# Mutations in a nanobody against a DUF2845 domain-containing protein

The target was a DUF2845 domain-containing protein from Gammaproteobacteria.

Target sequence: MKTLPCLFAATLLLASTANANTFRCESKLVSVGDRTVEVQRKCGEPASRNFIGYSETTSGRQEMQVEEWVYGPNNGMYHYLRFVGGRLSEIDSQRN

Starting nanobody, numbered sequentially along the chain: DVQLVESGGGLVQPGGSLRLSCAASGFTFSSYYMGWFRQAPGKEREFIGGISKSGDITYYAVSVKGRFTISRDNSKNTLYLQMNSLRPEDTAVYYCAAQSYGSIFRPDSYAYWGQGTLVTVSS

Folding the sequences together gives this model.
Amino acid sequence: MKTLPCLFAATLLLASTANANTFRCESKLVSVGDRTVEVQRKCGEPASRNFIGYSETTSGRQEMQVEEWVYGPNNGMYHYLRFVGGRLSEIDSQRN
Amino acid sequence: DVQLVESGGGLVQPGGSLRLSCAASGFTFSSYYMGWFRQAPGKEREFIGGISKSGDITYYAVSVKGRFTISRDNSKNTLYLQMNSLRPEDTAVYYCAAQSYGSIFRPDSYAYWGQGTLVTVSS
Repeated sequence: MKTLPCLFAATLLLASTANANTFRCESKLVSVGDRTVEVQRKCGEPASRNFIGYSETTSGRQEMQVEEWVYGPNNGMYHYLRFVGGRLSEIDSQRN
Repeated sequence: DVQLVESGGGLVQPGGSLRLSCAASGFTFSSYYMGWFRQAPGKEREFIGGISKSGDITYYAVSVKGRFTISRDNSKNTLYLQMNSLRPEDTAVYYCAAQSYGSIFRPDSYAYWGQGTLVTVSS
């Protein structure tokens, strides 16, 4: 994030989903790029797993299976981990 | 005032192509996962695909594998659906939607919806 120190305007807070490159399950961290077996070893069984379909690269030449794992709720937070081709690609943490 | 407006629907022959657009306003478009859904008469709304906030990752239901392509242009606040090799079973009203929370393939995870654009694939 570039710094812009000159502005004092009130910041509108927008309710939005957060994306992160890491997810902490107790004392262990998983990161974007980790394989499914590593995430399961660190974080255990998710509350649900769903096959969503397929993902394509920007070039459109590769089709990779997509799974979504849900962890939580932990203090009202749900964590949606999307795996593309067996690798963690997105972590979406949301409070209900 | 949030708006999503689909356009580009119409009548097309089997094997043909259409490109749908979804113009977004009233919210920070680049902060939202976007999905495409469709609903055929008498059927429930079906997830057909989605796209991450940056557009780097796209998701597709098996039913449209290899035929549909989703893209977004965050500078124009516009979501696109390129539909190729269209079949009669693709006939439906197509909706764009902005995800709020929950699973990206479930309709009840989307807060904002367009009014839809009709695609008819007639043999």

All structures and binding effects were computed rather than measured, and may be mistaken.

## CDR2 and CDR3 contacts

The first variant combined Asp56→Gly in CDR2 with Ser103→Gly in CDR3. The predicted verdict was worse binding than that of its parent, the starting design. Binder Asp56 had only grazed target Thr58, whereas Ser103 had formed a hydrogen bond with target Glu68. The variant could not be placed reliably on the target. Losing the serine hydroxyl or making two loops more flexible may have been responsible.

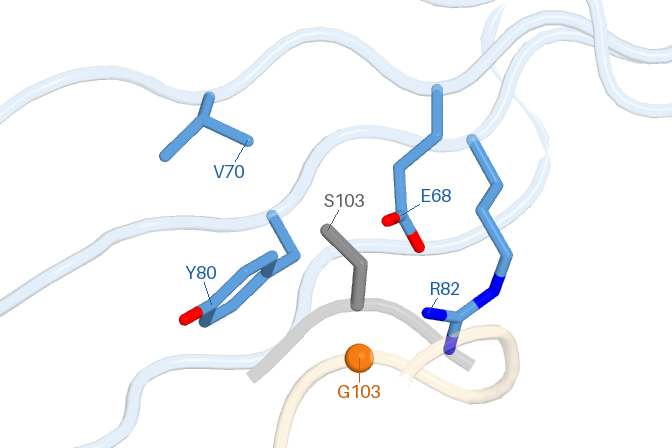
Ser103→Gly is shown near target Glu68, Tyr80 and Arg82, with the old residue in gray, the new in orange and the target in blue. The close-ups each come from a single predicted structure, whose polar contacts are dashed; the text follows the consensus of the predictions, so the two can differ.

Following Asp56→Ser and Tyr101→Gly, the modelled complex showed improved binding. Ser56 made a backbone hydrogen bond with target Thr58, while binder Thr58 gained hydrogen bonds to the backbone of target Glu56 and binder Tyr59 settled against target Ser55. In CDR3, Tyr101 had rested on target Gln94 and Asn96, but glycine only brushed Asp92 and Gln94. The ring thus appeared dispensable, although neither mutation could be credited alone. This variant became the parent.

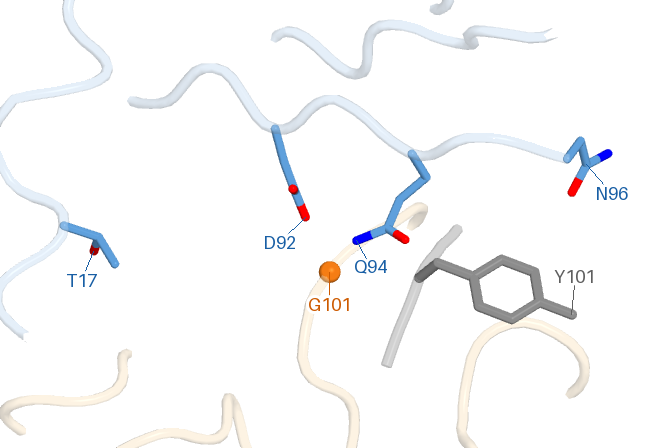
Tyr101→Gly is shown beside target Asp92, Gln94 and Asn96.

With Thr58→Gln and Tyr59→Leu in CDR2, predicted affinity decreased relative to the new parent. Gln58 kept the backbone pairing with target Glu56 but lost the threonine's other hydrogen bonds, to Ser55 and Glu56. Leu59 still touched target Val66 and reached Ile52, Gly53 and Tyr54, but it left Ser55 and had no hydroxyl to offer Glu90. The added packing apparently did not repay the lost polar contacts.

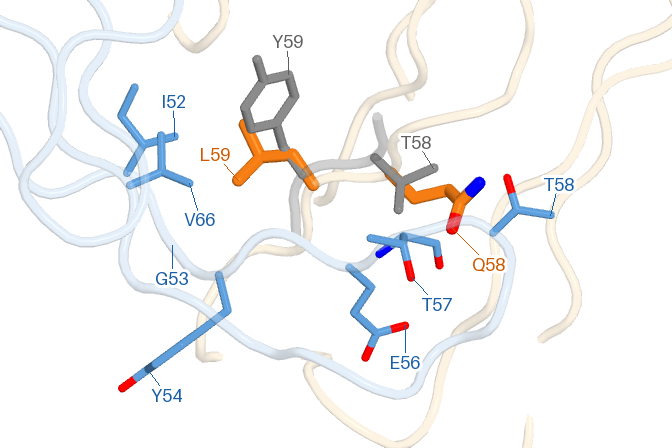
Thr58→Gln and Tyr59→Leu are shown with target Ile52, Tyr54, Glu56 and Val66.

The binder was next altered by Gly101→Pro and Gly102→Asn in CDR3, and its computed grip loosened greatly. In the parent, Gly101 had made only glancing contacts, but the backbone of Gly102 had hydrogen-bonded to target Arg82 and Asp92. No dependable bound structure emerged. Proline restricts the backbone and asparagine adds bulk, so either could have kept the loop from lying close to the target.

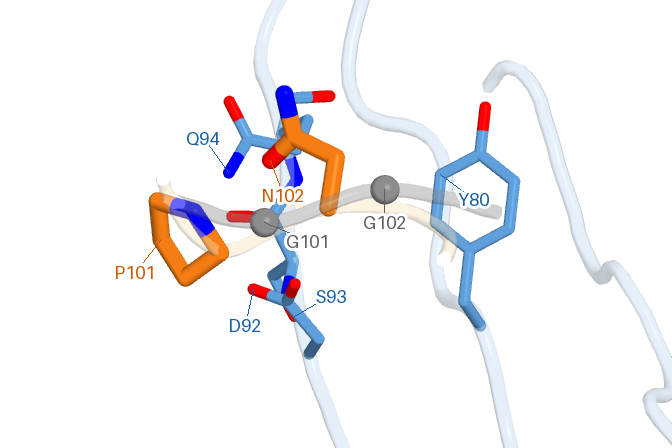
Gly101→Pro and Gly102→Asn are overlaid on the parent's pose near target Tyr80, Asp92 and Gln94.

## CDR2 opposite target Glu90

The predicted interaction with the target benefited from Ser52→Asn. Binder Ser52 had made no consistent contact, whereas Asn52 formed a hydrogen bond with target Glu90. Asparagine extends farther than serine, and its amide can donate to a carboxylate, which probably accounted for the gain. It came even though binder Tyr59 left target Ser55 and Gly102 lost its bonds to target Arg82 and Asp92. Asn52 was carried forward.

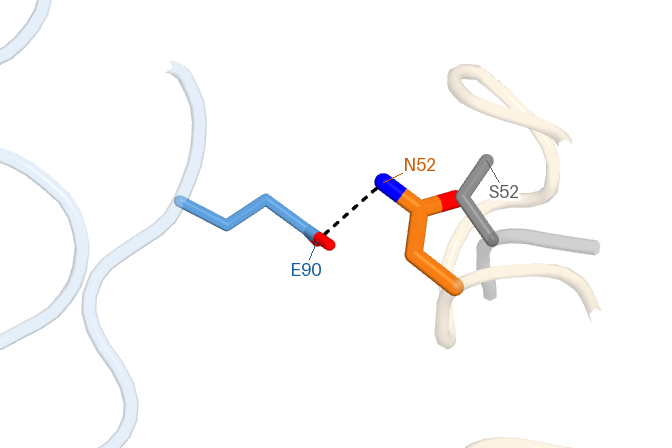
Ser52→Asn is shown opposite target Glu90.

## CDR3 and CDR1 against the target's strands

Gly102→Val within CDR3 was predicted to disfavor binding strongly. In this parent, the glycine backbone hydrogen-bonded to target Gln94; with valine, the binder had no well-defined position on the target. Because the mutation stood alone, it implicated position 102 directly. A branched side chain probably either lacked room or could not adopt the backbone angles open to glycine.

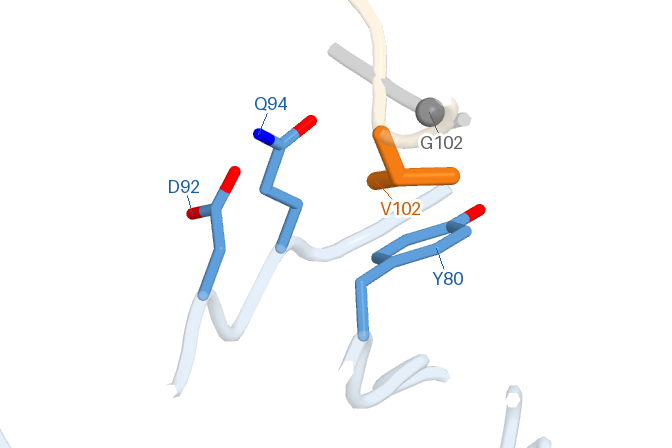
Gly102→Val is overlaid on the parent's pose beside target Tyr80, Asp92 and Gln94.

For Ser100→Asn, the computed verdict was roughly steady binding. Ser100 had only skimmed target Gln94, and asparagine found no lasting partner. Elsewhere, Tyr33 in CDR1 gained packing and a hydrogen bond with target Asp92, and binder Ser103 met target Tyr80. These additions brought no clear advantage, and the parent was retained.

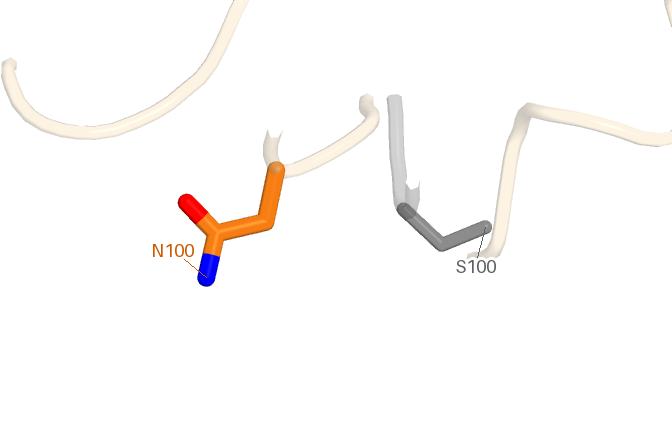
Ser100→Asn is shown with the parent overlaid on the variant's pose and no target residue near enough to draw.

Following Ser103→Asn, the modelled complex showed essentially unchanged binding. Asparagine preserved the hydrogen bond to target Glu68 and also leaned on Tyr80, while the backbone of binder Gly102 gained a bond to target Asp92. One neutral hydrogen-bond donor seemed to serve about as well as the other. The parent kept serine.

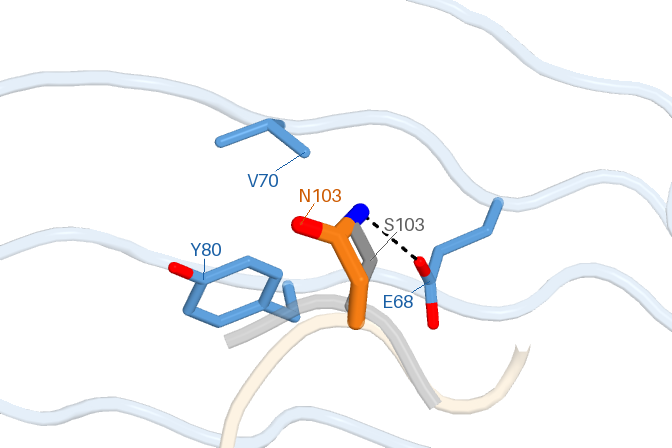
Ser103→Asn is shown with target Glu68, Val70 and Tyr80.

After Gly102→Met and Ser103→Val, predicted affinity fell far below that of the parent. The original residues had hydrogen-bonded to target Gln94 and Glu68, respectively, and the variant gave no trustworthy arrangement for comparison. Methionine added bulk where valine had already been poorly tolerated, and Val103 offered the carboxylate no side-chain donor. Either change could have contributed.

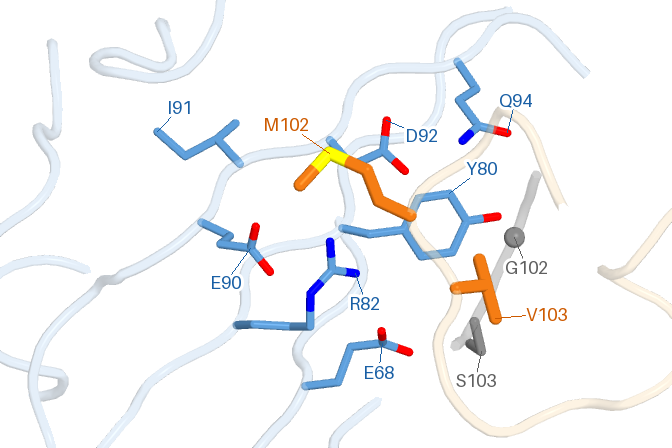
Gly102→Met and Ser103→Val are overlaid on the parent's pose near target Glu68, Tyr80, Asp92 and Gln94.

The binder was then altered by Tyr33→Phe and Ser103→His, and its predicted grip tightened. In this parent, Tyr33 had only grazed target Glu90, and phenylalanine lay just as lightly against Arg82 and Glu90. His103 kept the hydrogen bond to target Glu68 and packed against Tyr80, a pairing well suited to a polar aromatic ring. However, Asn103 had reached both partners without benefit, so the gain could have come from a better fit of the ring, from removing the hydroxyl at position 33, or from both. Both mutations passed into the parent.

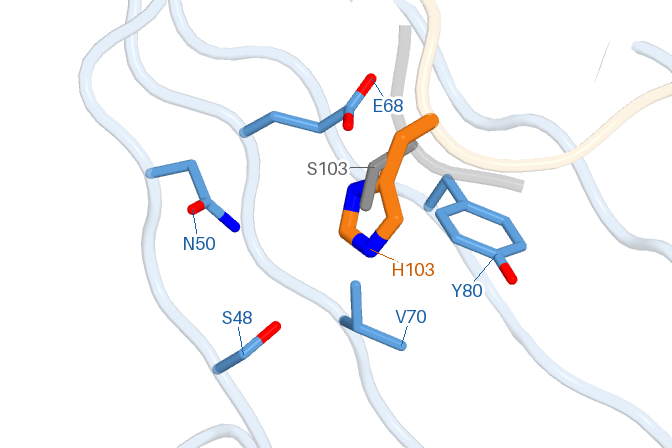
Ser103→His is shown among target Asn50, Glu68, Val70 and Tyr80.

## CDR2 side chains and the adjoining CDR3 loop

The computed interaction between the target and the variant carrying Ile57→Leu and Tyr59→Phe suffered. Leu57 lay against target Glu90, as isoleucine had. Phe59 retained contact with target Val66 but lost the packing against Arg82 and the hydrogen bond to Glu90. Together with the earlier Leu59 variant, this suggested a role for the tyrosine hydroxyl, although neither variant changed position 59 alone.

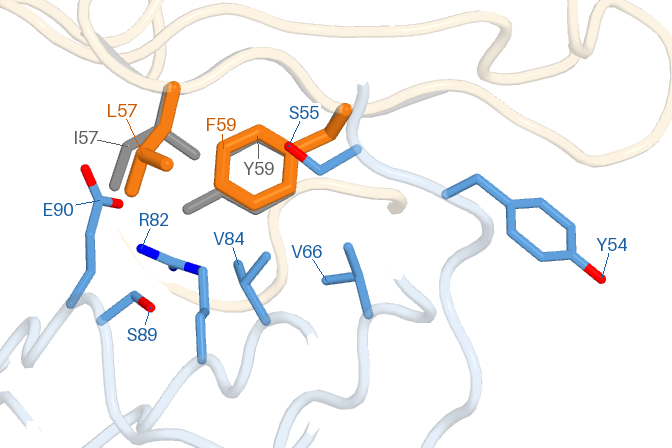
Ile57→Leu and Tyr59→Phe are shown with target Val66, Arg82 and Glu90.

Ile57→Thr and Ser100→Tyr together disfavored binding in the prediction. The smaller, more polar Thr57 gave up isoleucine's packing against target Glu90 and only brushed Ser55, Glu56 and Ser89. Despite its size, Tyr100 merely skimmed target Gln94, as serine had. Binder Gly102 gained a backbone bond to target Asp92, but the lost packing at position 57 may have outweighed it.

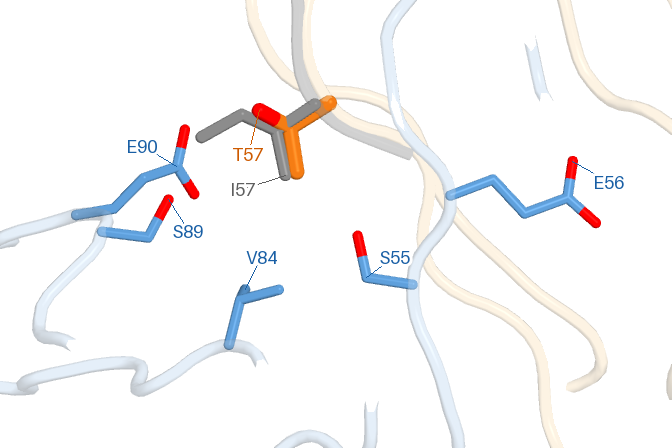
Ile57→Thr is shown near target Ser55, Glu56, Ser89 and Glu90.

For Asn52→Tyr with Gly102→Met, the predicted verdict was much worse binding. Asn52 had both hydrogen-bonded to and rested against target Glu90, and Gly102 had bonded to target Gln94. As with every other replacement of Gly102, no reliable complex was obtained. Methionine alone might therefore have explained the result, leaving the effect of Tyr52 unresolved.

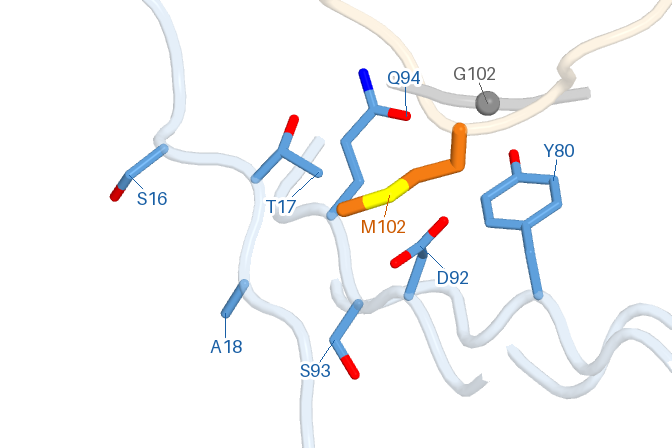
Gly102→Met is overlaid on the parent's pose near target Tyr80, Asp92, Ser93 and Gln94.

Following Lys53→Asn in CDR2, the modelled complex showed impaired binding. Neither residue made a persistent contact with the target, so the contacts did not explain the loss. One possibility was that lysine's positive charge acted at a distance on the acidic residues of the site.

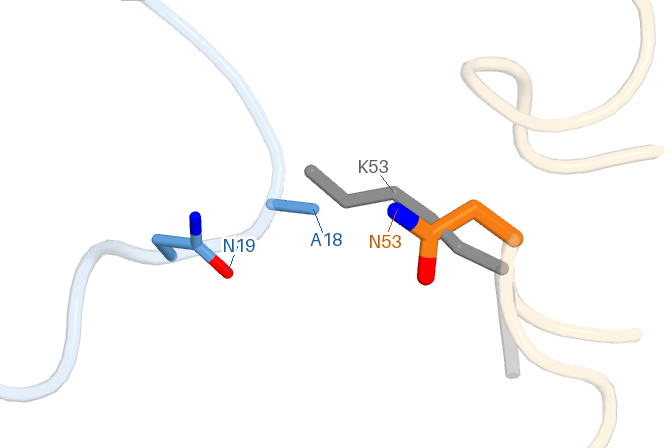
Lys53→Asn is shown with target Ala18 and Asn19.

With Asn52→Asp and Lys53→Arg, computed affinity decreased sharply from that of the parent. Arg53 preserved the positive charge and, like lysine, had no regular partner. Asp52 replaced the hydrogen bond to target Glu90 with a closely placed negative charge, and binder Ile57 also lost its hold on that glutamate. Aspartate and asparagine are nearly identical in shape, so repulsion was the likeliest cause, although a cost from arginine could not be excluded.

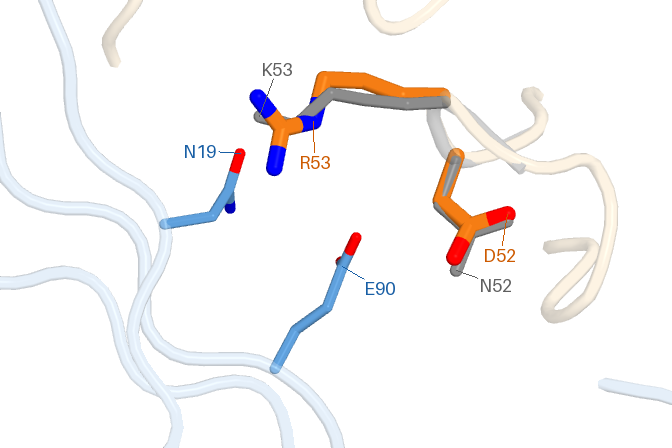
Asn52→Asp and Lys53→Arg are shown with target Asn19 and Glu90.

## CDR3 around target Glu68 and Ile52

When the binder was altered by His103→Asp, its predicted grip loosened greatly. Aspartate still packed against target Tyr80 and also touched Glu68, but two carboxylates now faced each other where there had been a hydrogen bond. New packing between binder Tyr59 and target Glu90 did not compensate. Serine, asparagine and histidine could all donate to Glu68, so this single mutation pointed to charge repulsion and the loss of a donor.

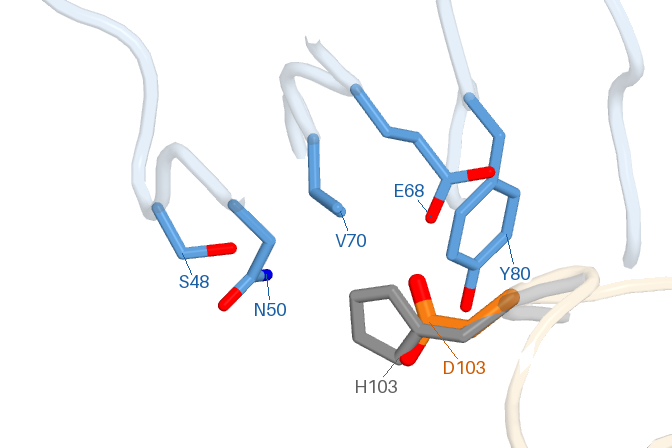
His103→Asp is shown among target Asn50, Glu68, Val70 and Tyr80.

The modelled interaction between the target and the variant carrying His103→Ser and Ile104→Trp suffered severely. Ser103 maintained the contacts with target Glu68 and Tyr80. Trp104 kept the backbone bond to Glu68 and the packing against Arg82, but lost isoleucine's contact with target Ile52. Farther away, binder Phe47, Ser56 and Tyr59 gained contacts with target Ile52, Thr58 and Ser55, respectively, while binder Asn52 and Ile57 both parted from Glu90. Since serine had served in earlier parents, the bulky indole probably shifted the binder, though its effect was not isolated.

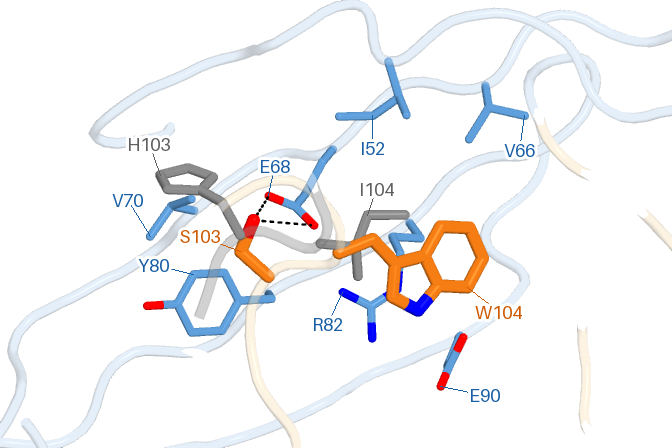
His103→Ser and Ile104→Trp are shown with target Ile52, Glu68, Tyr80, Arg82 and Glu90.

## The whole interface

The best design carried Tyr33→Phe, Ser52→Asn, Asp56→Ser, Tyr101→Gly and Ser103→His. It was predicted to bind far better than the starting nanobody, and its interface was modelled with confidence.

Final sequence: DVQLVESGGGLVQPGGSLRLSCAASGFTFSSYFMGWFRQAPGKEREFIGGINKSGSITYYAVSVKGRFTISRDNSKNTLYLQMNSLRPEDTAVYYCAAQSGGHIFRPDSYAYWGQGTLVTVSS

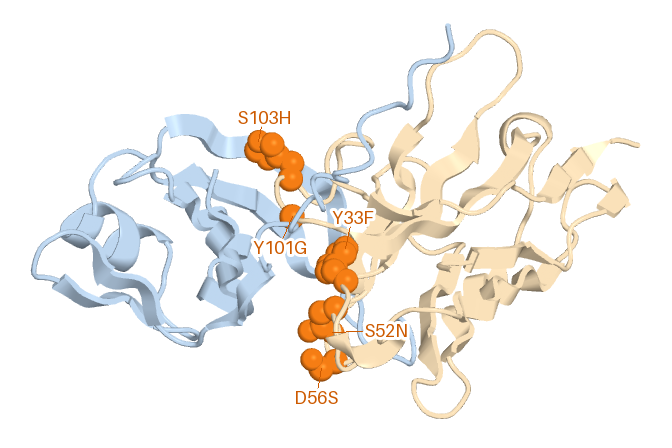
The final complex is shown with the target in pale blue, the binder in pale orange and the side chains that differ from the start as orange spheres.

The predictions favored a binder that met two target glutamates with hydrogen-bond donors and surrounded those bonds with close packing. At target Glu90, the preferred binder residues were Asn52 and Tyr59 as donors, with hydrophobic Ile57 alongside. At target Glu68, position 103 accepted serine or asparagine, and histidine did best in the company of Phe33. The flanking positions favored glycine at 102 and a moderately sized hydrophobic residue, Ile104, which joined Phe105 against target Ile52. Small residues at 56 and 101 helped as a pair, and lysine was preferred to asparagine at 53.

The binder's framework completed the modelled interface, although it was never varied. Tyr60 paired its backbone with target Tyr54, Val62 lay against target Phe51 and Tyr54, and Lys65 formed a salt bridge with target Glu63.

The predictions argued most strongly against a negative charge at binder position 52 or 103, a side chain at 102, and probably a bulky ring at 104. Less firmly, because the evidence came from paired mutations, they also discouraged removing the hydroxyl of Tyr59 or making position 57 small and polar.